# Side-chain swaps in an antibody Fv designed against a photolyase domain

The target was the photolyase/cryptochrome alpha/beta domain of deoxyribodipyrimidine photo-lyase from *Agrobacterium fabrum*.

Target sequence: APVIVWFRKDLRLSDNLALLAAVEHGGPVIPVYIREKSAGPLGGAQEWWLHHSLAALSSSLEKAGGRLVLASGDAERILRDLISETGADTVVWNRRYDPTGMATDKALKQKLRDDGLTVRSFSGQLL

Starting Fv, with heavy (HC) and light (LC) chains each numbered sequentially: VH: EVQLVQSGAEVKKPGESLKISCKGSGYTFTDYNIGWVRQMPGKGLEWMGIIYLEVDTTRYSPSFQGQVTISADKSISTAYLQWSSLKASDTAMYYCARLGLLGGYAVALDYWGQGTLVTVSS VL: QSVLTQPPSVSGAPGQRVTISCTGSSSNIGGYEIVHWYQQLPGTAPKLLIYGNNNRPSGVPDRFSGSKSGTSASLAITGLQSEDEADYYCQSDDNDTEGDVFGGGTKLTVL

Modelled complex:
């Protein structure tokens, strides 16, 4: 079954524990980035950095034979829709440590696990 | 040279407050996070929690949630572990340790303080 | 009670090989989590011995090695020396509590 890799702040393929775990899972890998409304508006420099980072990630994924899924909105709904459309049984991400992000991730991990999915998160580096 | 230097041993009575410290040097303090580990006499290592210095967020092991406070003063490169009311069962060695990124991917406790012995008895 | 299970003690004669096991579950070692090992010499602070399952930090002799398979990890020490007498702890992340967990520790005695 497919595995969803939810990219948040670590927009790269190298040194990415969640991505490594997804590859070792052995099924199709569905990389996704979600522009969450809870993140609020970004400044101009932050928007430029985000666009550049996503373009680089997307290019790297295409070289590896994948395609980055881009979405905007509520993360829970988007992930549930993606799970339904693809039949994914696993969602992985690298942890984020801001209070809002931690609260969102904790709630979502429990909710998806209650639905019967395997959900794993990793101690990714913030740098 | 990376060092974590902890405050000295403490002898306290039940009900007293205590704040112990862990000062980092030889590296940029805010580039790495600080974890705390308890070791009760004759026992093993127990993870207590962590402070994420860049975002000023703390996380605690469930056994320690609400039992201690982890904090830091970045201006003096120091992390703290604090009790508002000590119990005899808090008697232990307490270590701080830095979470280092090794090999580009592995987050491990790469440098440890010397430990602070806290003795709580009447 | 430790989430990761280690034997309380192991022993060996100088020059022998010993192994120390660390058994977890699908919520930690079995879930693609990486394992670290720490050595605590008597009366001293712990120090990092093995990181990322099988890597040695600078200064750790190559007679120390680590491995991981399934829900278990193993620390091997070859050419056992008297200075290896210490407590050894494994560590992994736990996906249920989203925090680090240590094994209960193994006291190595050199006979």
């Amino acid at each position: 079954a497919p595995v969803i890799v939810w990219f948040r702040k670590d927009l790269r393929l190298s040194d990415n524990l969640a991505l490594l775990a997804a590859v070792e899972h052995g099924g199709p890998v569905i990389p996704v980035y979600i522009r969450e409304k809870s993140a609020g508006p970004l400044g101009g420099a932050q928007e430029w950095w985000l666009h550049h980072s996503l373009a680089a990630l997307s290019s790297s994924l295409e070289k590896a034979g994948g395609r980055l899924v881009l979405a905007s909105g509520d993360a829970e709904r988007i992930l549930r829709d993606l799970i339904s459309e693809t039949g994914a049984d696993t969602v992985v991400w690298n942890r984020r440590y801001d209070p809002t992000g931690m609260a969102t991730d904790k709630a979502l991990k429990q909710k998806l696990r209650d639905d019967g999915l395997t959900v794993r998160s990793f101690s990714g580096q913030l740098l | 040279e990376v060092q974590l230097v902890q405050s000295g041993a403490e002898v306290k009575k039940p009900g007293e407050s205590l704040k112990i410290s862990c000062k980092g040097s030889g590296y940029t303090f805010t580039d790495y996070n600080i974890g705390w580990v308890r070791q009760m006499p004759g026992k093993g290592l127990e993870w207590m929690g962590i402070i994420y210095l860049e975002v000023d967020t703390t996380r605690y092991s469930p056994s320690f949630q609400g039992q201690v406070t982890i904090s830091a003063d970045k201006s003096i490169s120091t992390a703290y572990l604090q009790w508002s009311s000590l119990k005899a069962s808090d008697t232990a060695m307490y270590y701080c340790a830095r979470l280092g990124l090794l090999g580009g991917y592995a987050v491990a406790l790469d440098y440890w303080g010397q430990g602070t012995l806290v003795t709580v008895s009447s | 009670q430790s989430v990761l299970t280690q034997p309380p003690s192991v022993s060996g004669a100088p020059g022998q090989r010993v192994t120390i096991s660390c058994t977890g579950s699908s919520s930690n070692i079995g879930g693609y989590e990486i394992v670290h090992w720490y050595q605590q010499l008597p009366g001293t602070a712990p120090k990092l011995l093995i990181y990322g399952n099988n890597n040695r930090p600078s200064g750790v002799p190559d007679r120390f090695s680590g491995s991981k398979s399934g829900t278990s990890a193993s620390l091997a020490i070859t050419g056992l020396q008297s200075e290896d007498e210490a407590d050894y702890y494994c560590q992994s992340d736990d996906n249920d509590t989203e925090g680090d967990v240590f094994g209960g520790g193994t006291k190595l005695t050199v006979l």

All structures and outcomes came from computational prediction, and none was confirmed by experiment.

## Step 1. LC Y32G, E33Y and E98D

In the starting design, LC Y32 lay against target A21, E24 and F122, and LC E33 also touched F122. LC E98 contacted target R95, formed a salt bridge with K109 and hydrogen-bonded to S121. The modelled interaction got stronger with these swaps, and the variant became the parent.

LC G32 only grazed target F122, while LC Y33 packed against S121 and F122 and bonded to the S121 backbone. LC D98 kept the glutamate's contacts and added a salt bridge to target R95. LC D93 and N95 gained hydrogen bonds to the backbone of target S123 and V119, respectively. The relocated ring and shorter acid may have seated the light chain better, although their contributions were not separated.

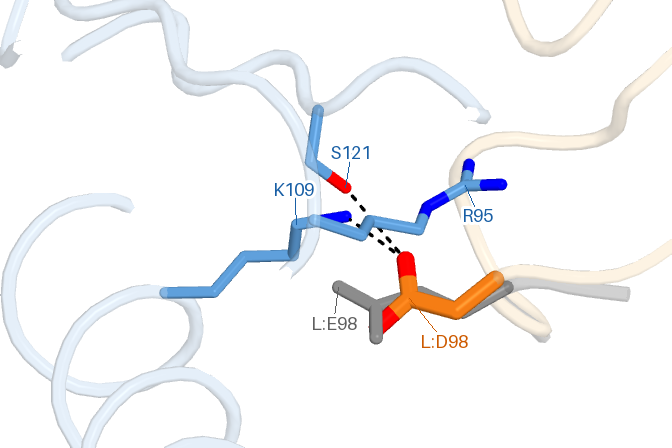
LC E98D is shown with the old side chain in gray, the new one in orange and target R95, K109 and S121 in blue. Here and below, any dashes link polar atoms that lie close in one sampled model; the text counts only contacts that most of the models share.

## Step 2. HC Y105K with LC Y33V and D98Q

HC Y105 had touched target D15 and L17, LC Y33 had covered S121 and F122, and LC D98 had paired with R95 and K109. The swaps were predicted to be severely damaging and were discarded.

The Fv could no longer be placed reliably. Losing aromatic surface and an acid that faced basic residues was a plausible cause.

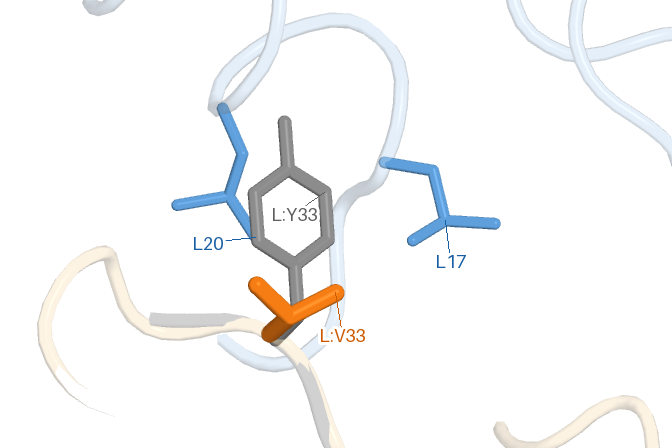
LC Y33V is shown with target L17 and L20, the old binder superposed on the new pose.

## Step 3. HC G100T with LC N95E

HC G100 had only brushed target Q125. LC N95 had hydrogen-bonded to target K109 and the backbone of V119 and S121, while resting against R120. The modelled interaction got much weaker, so the parent was retained.

No dependable binding geometry emerged. Unlike asparagine, a charged glutamate side chain cannot donate hydrogen bonds, which may have mattered beside this strand. Threonine might also have strained the heavy-chain loop.

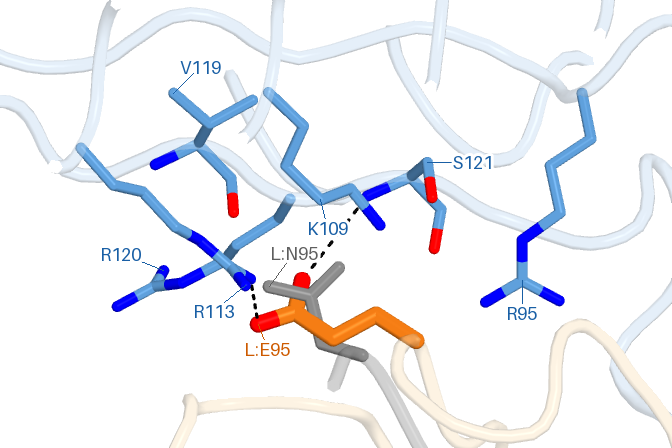
LC N95E is shown with target R95, K109, R113 and V119 to S121.

## Step 4. HC Y105F with LC N95D and D98E

HC Y105 had contacted target D15 and L17, LC N95 had held K109 and the V119 to S121 strand, and LC D98 had bridged R95 and K109. This combination was predicted to destabilize the complex and was not kept.

LC D95 formed salt bridges with target R95, K109 and R113 but lacked the V119 bond. LC E98 lost the salt bridge to target R95, and HC F105 scarcely reached D15. The new charge pairs apparently did not offset these losses.

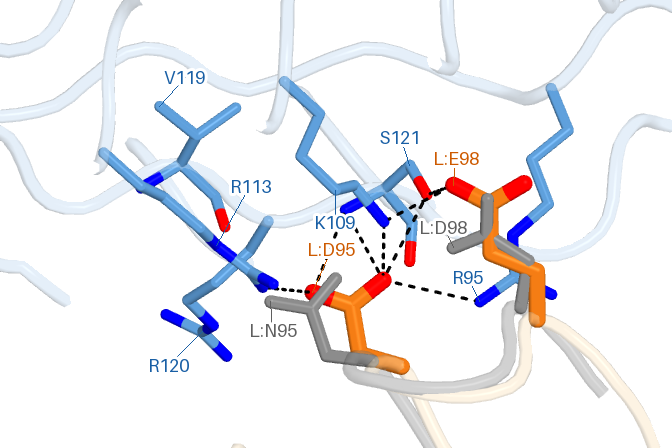
LC N95D and D98E are shown with target R95, K109, R113 and V119 to S121.

## Step 5. HC L99Y and V107N

In CDR-H3, the backbone of HC L99 had hydrogen-bonded to target Q125, and HC V107 had skimmed S123 to Q125. The pair was predicted to stabilize the complex and was carried into the new parent.

HC Y99 made no persistent target contact, HC N107 only grazed target S123, and LC D93 lost its bond to the S123 backbone. The contacts did not explain the gain.

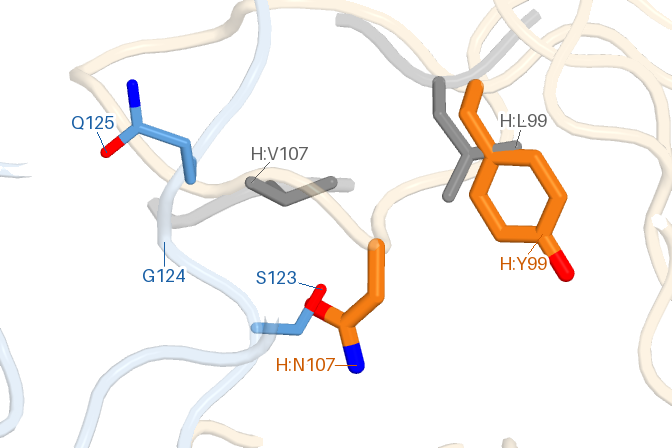
HC V107N and L99Y are shown with target S123, G124 and Q125.

## Step 6. HC A106S with LC N95D

HC A106 had made marginal contact with target S123 and G124, while LC N95 had bonded to K109, V119 and S121. The modelled interaction became far weaker, and both swaps were dropped.

HC S106 hydrogen-bonded to target S123 and the G124 backbone. LC D95 again gained salt bridges and lost the V119 bond, and HC R59 approached the similarly charged target R95. Stripping water from an extra acid near LC D93, D96 and D98 may have cost more than the new bonds returned.

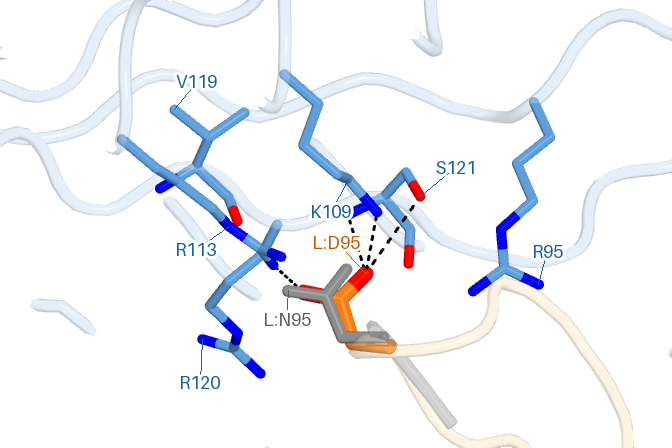
LC N95D is shown with target R95, K109, R113 and V119 to S121.

## Step 7. HC Y105L with LC N95D

In this parent, HC Y105 had no lasting target contact, whereas LC N95 still engaged target K109 and the V119 to S121 strand. Strong destabilization was predicted, and the parent stood.

The pose was too uncertain to assign contacts. Every replacement of LC N95 had accompanied a loss, suggesting that its neutral amide mattered, although it was never swapped alone.

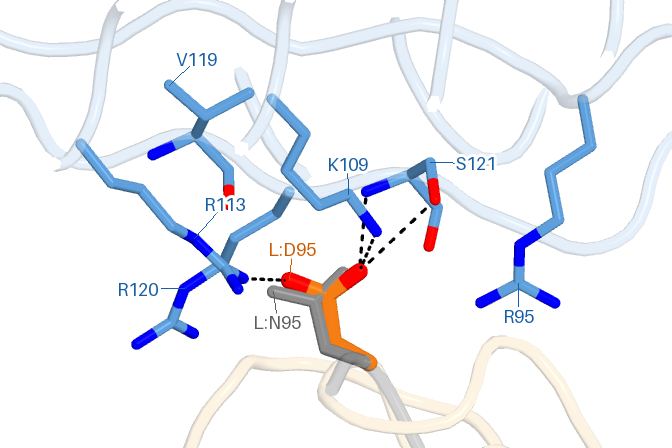
Target R95, K109, R113 and V119 to S121 are drawn with LC N95D.

## Step 8. HC T57G with LC D93E

HC T57 had bonded to the backbone of target Y97 and rested on D98 and P99. LC D93 had formed a salt bridge with target R95. The swaps were predicted to be damaging and were set aside.

LC E93 preserved the bridge and added hydrogen bonds to target S123, but HC G57 hardly reached Y97, and HC R59 sat close to target R95. A looser CDR-H2 contact and charge repulsion may have outweighed the additions.

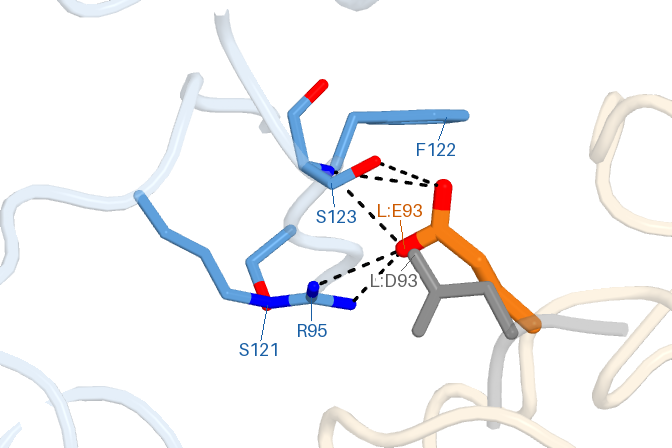
LC D93E is shown with target R95 and S121 to S123.

## Step 9. HC E54Y and L101I

HC E54 and L101 had lightly touched target L127 and L126, respectively. The modelled interaction got weaker, and neither swap was retained.

Both new side chains packed against those leucines, and HC Y32 also met target L126. HC R59 again neared target R95, a possible penalty, but the contacts otherwise gave no clear reason for the decline.

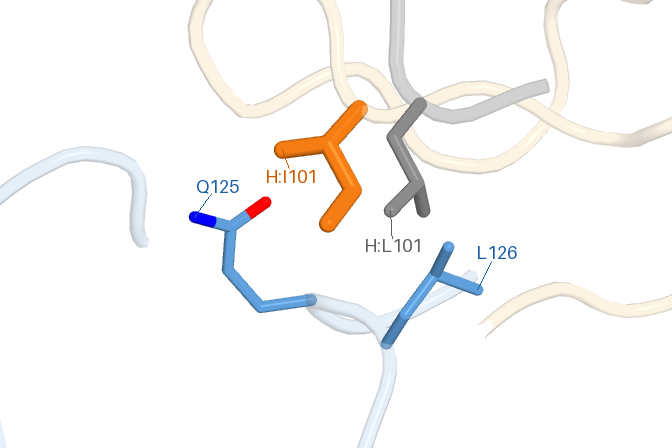
HC L101I is shown with target Q125 and L126.

## Step 10. HC A106L with LC D93E

HC A106 had grazed target S123 and G124, and LC D93 had paired with R95. These swaps were predicted to be tolerated, with little net change, and the parent was kept.

HC L106 found no stable partner, although HC L102 now touched target L17, G124 and Q125. LC E93 again bonded to target R95 and S123. The longer acid thus seemed acceptable, without evident benefit from its extra reach.

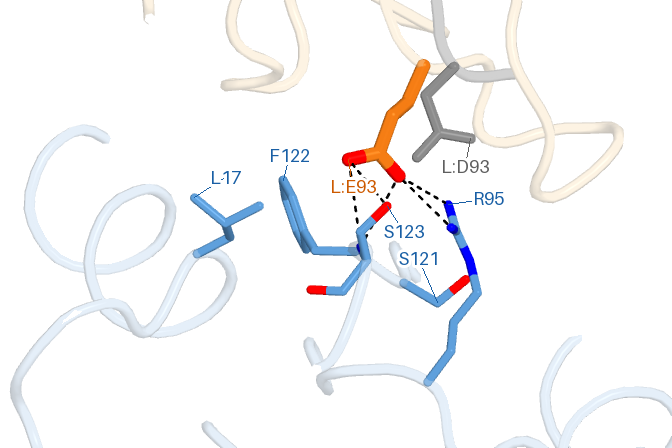
LC D93E is shown with target L17, R95 and S121 to S123.

## Step 11. HC T57F, R59V and N107Q

HC T57 had bonded to the target Y97 backbone and touched D98 and P99. HC R59 and N107 had made only glancing contact with target M102 and S123, respectively. The set was predicted to destabilize the complex greatly and was rejected.

HC F57 lay against target M102 without the backbone bond, HC V59 had no regular contact, and HC V55 left target Y97. New hydrogen bonds, including one from HC Q107 to target S123, apparently could not compensate for the disturbance around Y97.

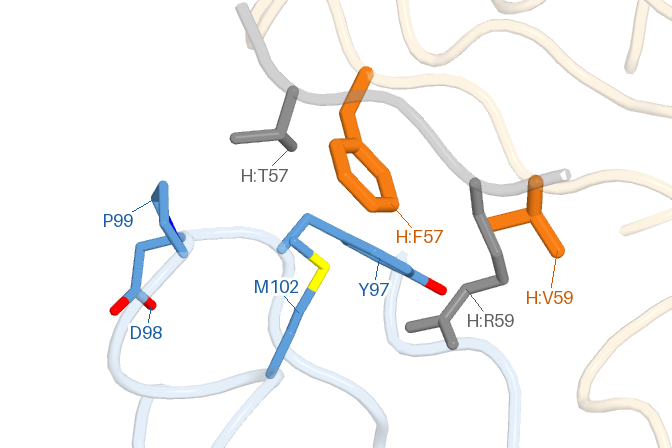
HC T57F and R59V are shown with target Y97, D98, P99 and M102.

## Step 12. HC Y52M and V55M

Both original residues had packed against target Y97. The modelled interaction was essentially unchanged, and the swaps were not adopted.

Both methionines maintained that contact, with HC M52 also reaching target M102 and HC M55 reaching target D98. Flexible nonpolar side chains appeared able to cover this patch about as well as tyrosine and valine.

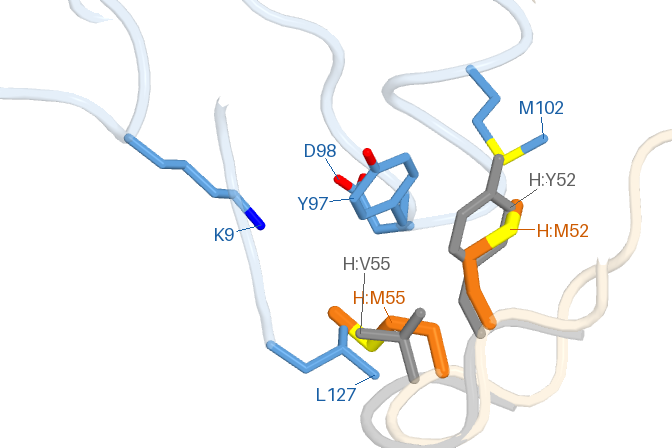
HC V55M and Y52M are shown with target K9, Y97, D98, M102 and L127.

## Step 13. HC V55A and T57G

HC V55 had rested on target Y97, while HC T57 had bonded to its backbone and contacted D98 and P99. The pair was predicted to be slightly advantageous and gave the new parent.

HC A55 touched target Y97 and D98, HC G57 formed a backbone-to-backbone hydrogen bond with Y97, and HC Y52 gained contact with M102. Shrinking both side chains may have let the loop settle closer, since the same glycine had lacked this bond in step 8, where valine remained.

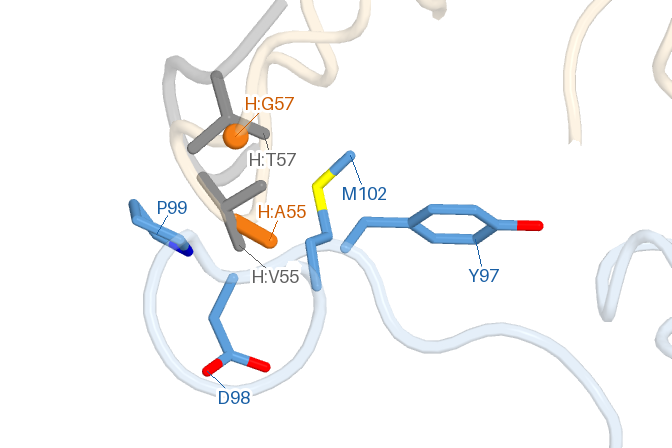
HC T57G and V55A are shown with target Y97, D98, P99 and M102.

## Step 14. HC Y52L and G57M

HC Y52 had lain against target Y97 and M102, and HC G57 had supplied the backbone bond to Y97. The swaps were predicted to be tolerated but neutral, leaving the parent in place.

HC L52 contacted target Y97 and Q125, and HC M57 covered Y97 and D98. The backbone bond and HC A55 packing disappeared, while HC N33 and I50 engaged target Q125. Gains and losses probably balanced.

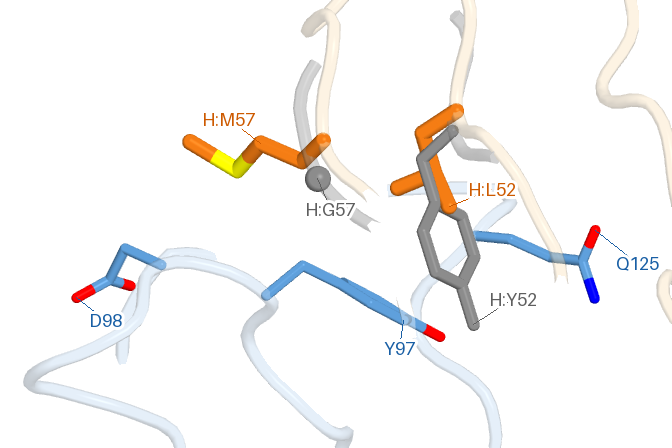
HC G57M and Y52L are shown with target Y97, D98 and Q125, the old binder superposed on the new pose.

## Step 15. HC G104I with LC D93E

HC G104 had just brushed target Q125, and LC D93 had held its salt bridge to R95. The modelled interaction got weaker, so the variant was discarded.

HC I104 made no consistent contact. LC E93 added bonds to target S123, and HC L101 and L102 gained packing along Q125 to L127. However, the backbone bonds from HC G57 to target Y97 and from LC G31 to target R120 were lost, suggesting an unfavorable shift of the Fv.

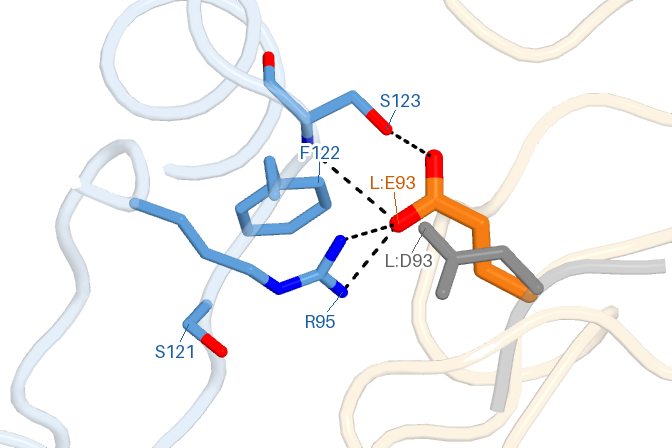
Target R95 and S121 to S123 are drawn with LC D93E.

## Final design and preferences of the target

The best design came from step 13 and combined LC Y32G, E33Y and E98D with HC V55A, T57G, L99Y and V107N. Its modelled interaction was far stronger than that of the starting Fv, and its interface was predicted with moderate confidence.

Final sequence: VH: EVQLVQSGAEVKKPGESLKISCKGSGYTFTDYNIGWVRQMPGKGLEWMGIIYLEADGTRYSPSFQGQVTISADKSISTAYLQWSSLKASDTAMYYCARYGLLGGYANALDYWGQGTLVTVSS VL: QSVLTQPPSVSGAPGQRVTISCTGSSSNIGGGYIVHWYQQLPGTAPKLLIYGNNNRPSGVPDRFSGSKSGTSASLAITGLQSEDEADYYCQSDDNDTDGDVFGGGTKLTVL

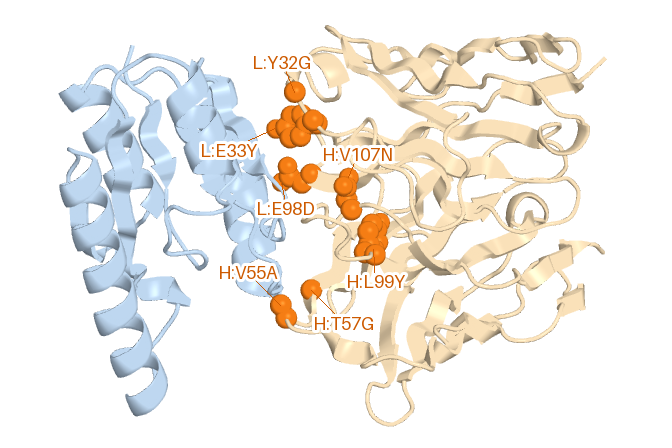
The final complex is shown with the target in pale blue, the binder in pale orange and side chains that differ from the start as orange spheres.

The predictions favored acids at LC 93, 96 and 98 facing the target's basic R95, K109 and R113, with aspartate at each in the best design. Among them they favored a neutral asparagine at LC 95, bonded to the backbone of target V119 and S121. Tyrosine at LC 33, beside glycine at LC 32, covered target F122.

Around target Y97 and M102, the predictions accepted aromatic or aliphatic side chains at HC 52 and slightly preferred small residues together at HC 55 and 57. The HC Y99 and N107 pair was also favored, for unclear reasons.

Because swaps always came in groups, these positional preferences remained inferences. The predictions disfavored combinations that put an acid at LC 95, removed both the LC 33 ring and the LC 98 charge, or loosened the hold on target Y97. Extra salt bridges or added packing on target L126 and L127 did not reliably signal a stronger modelled interaction.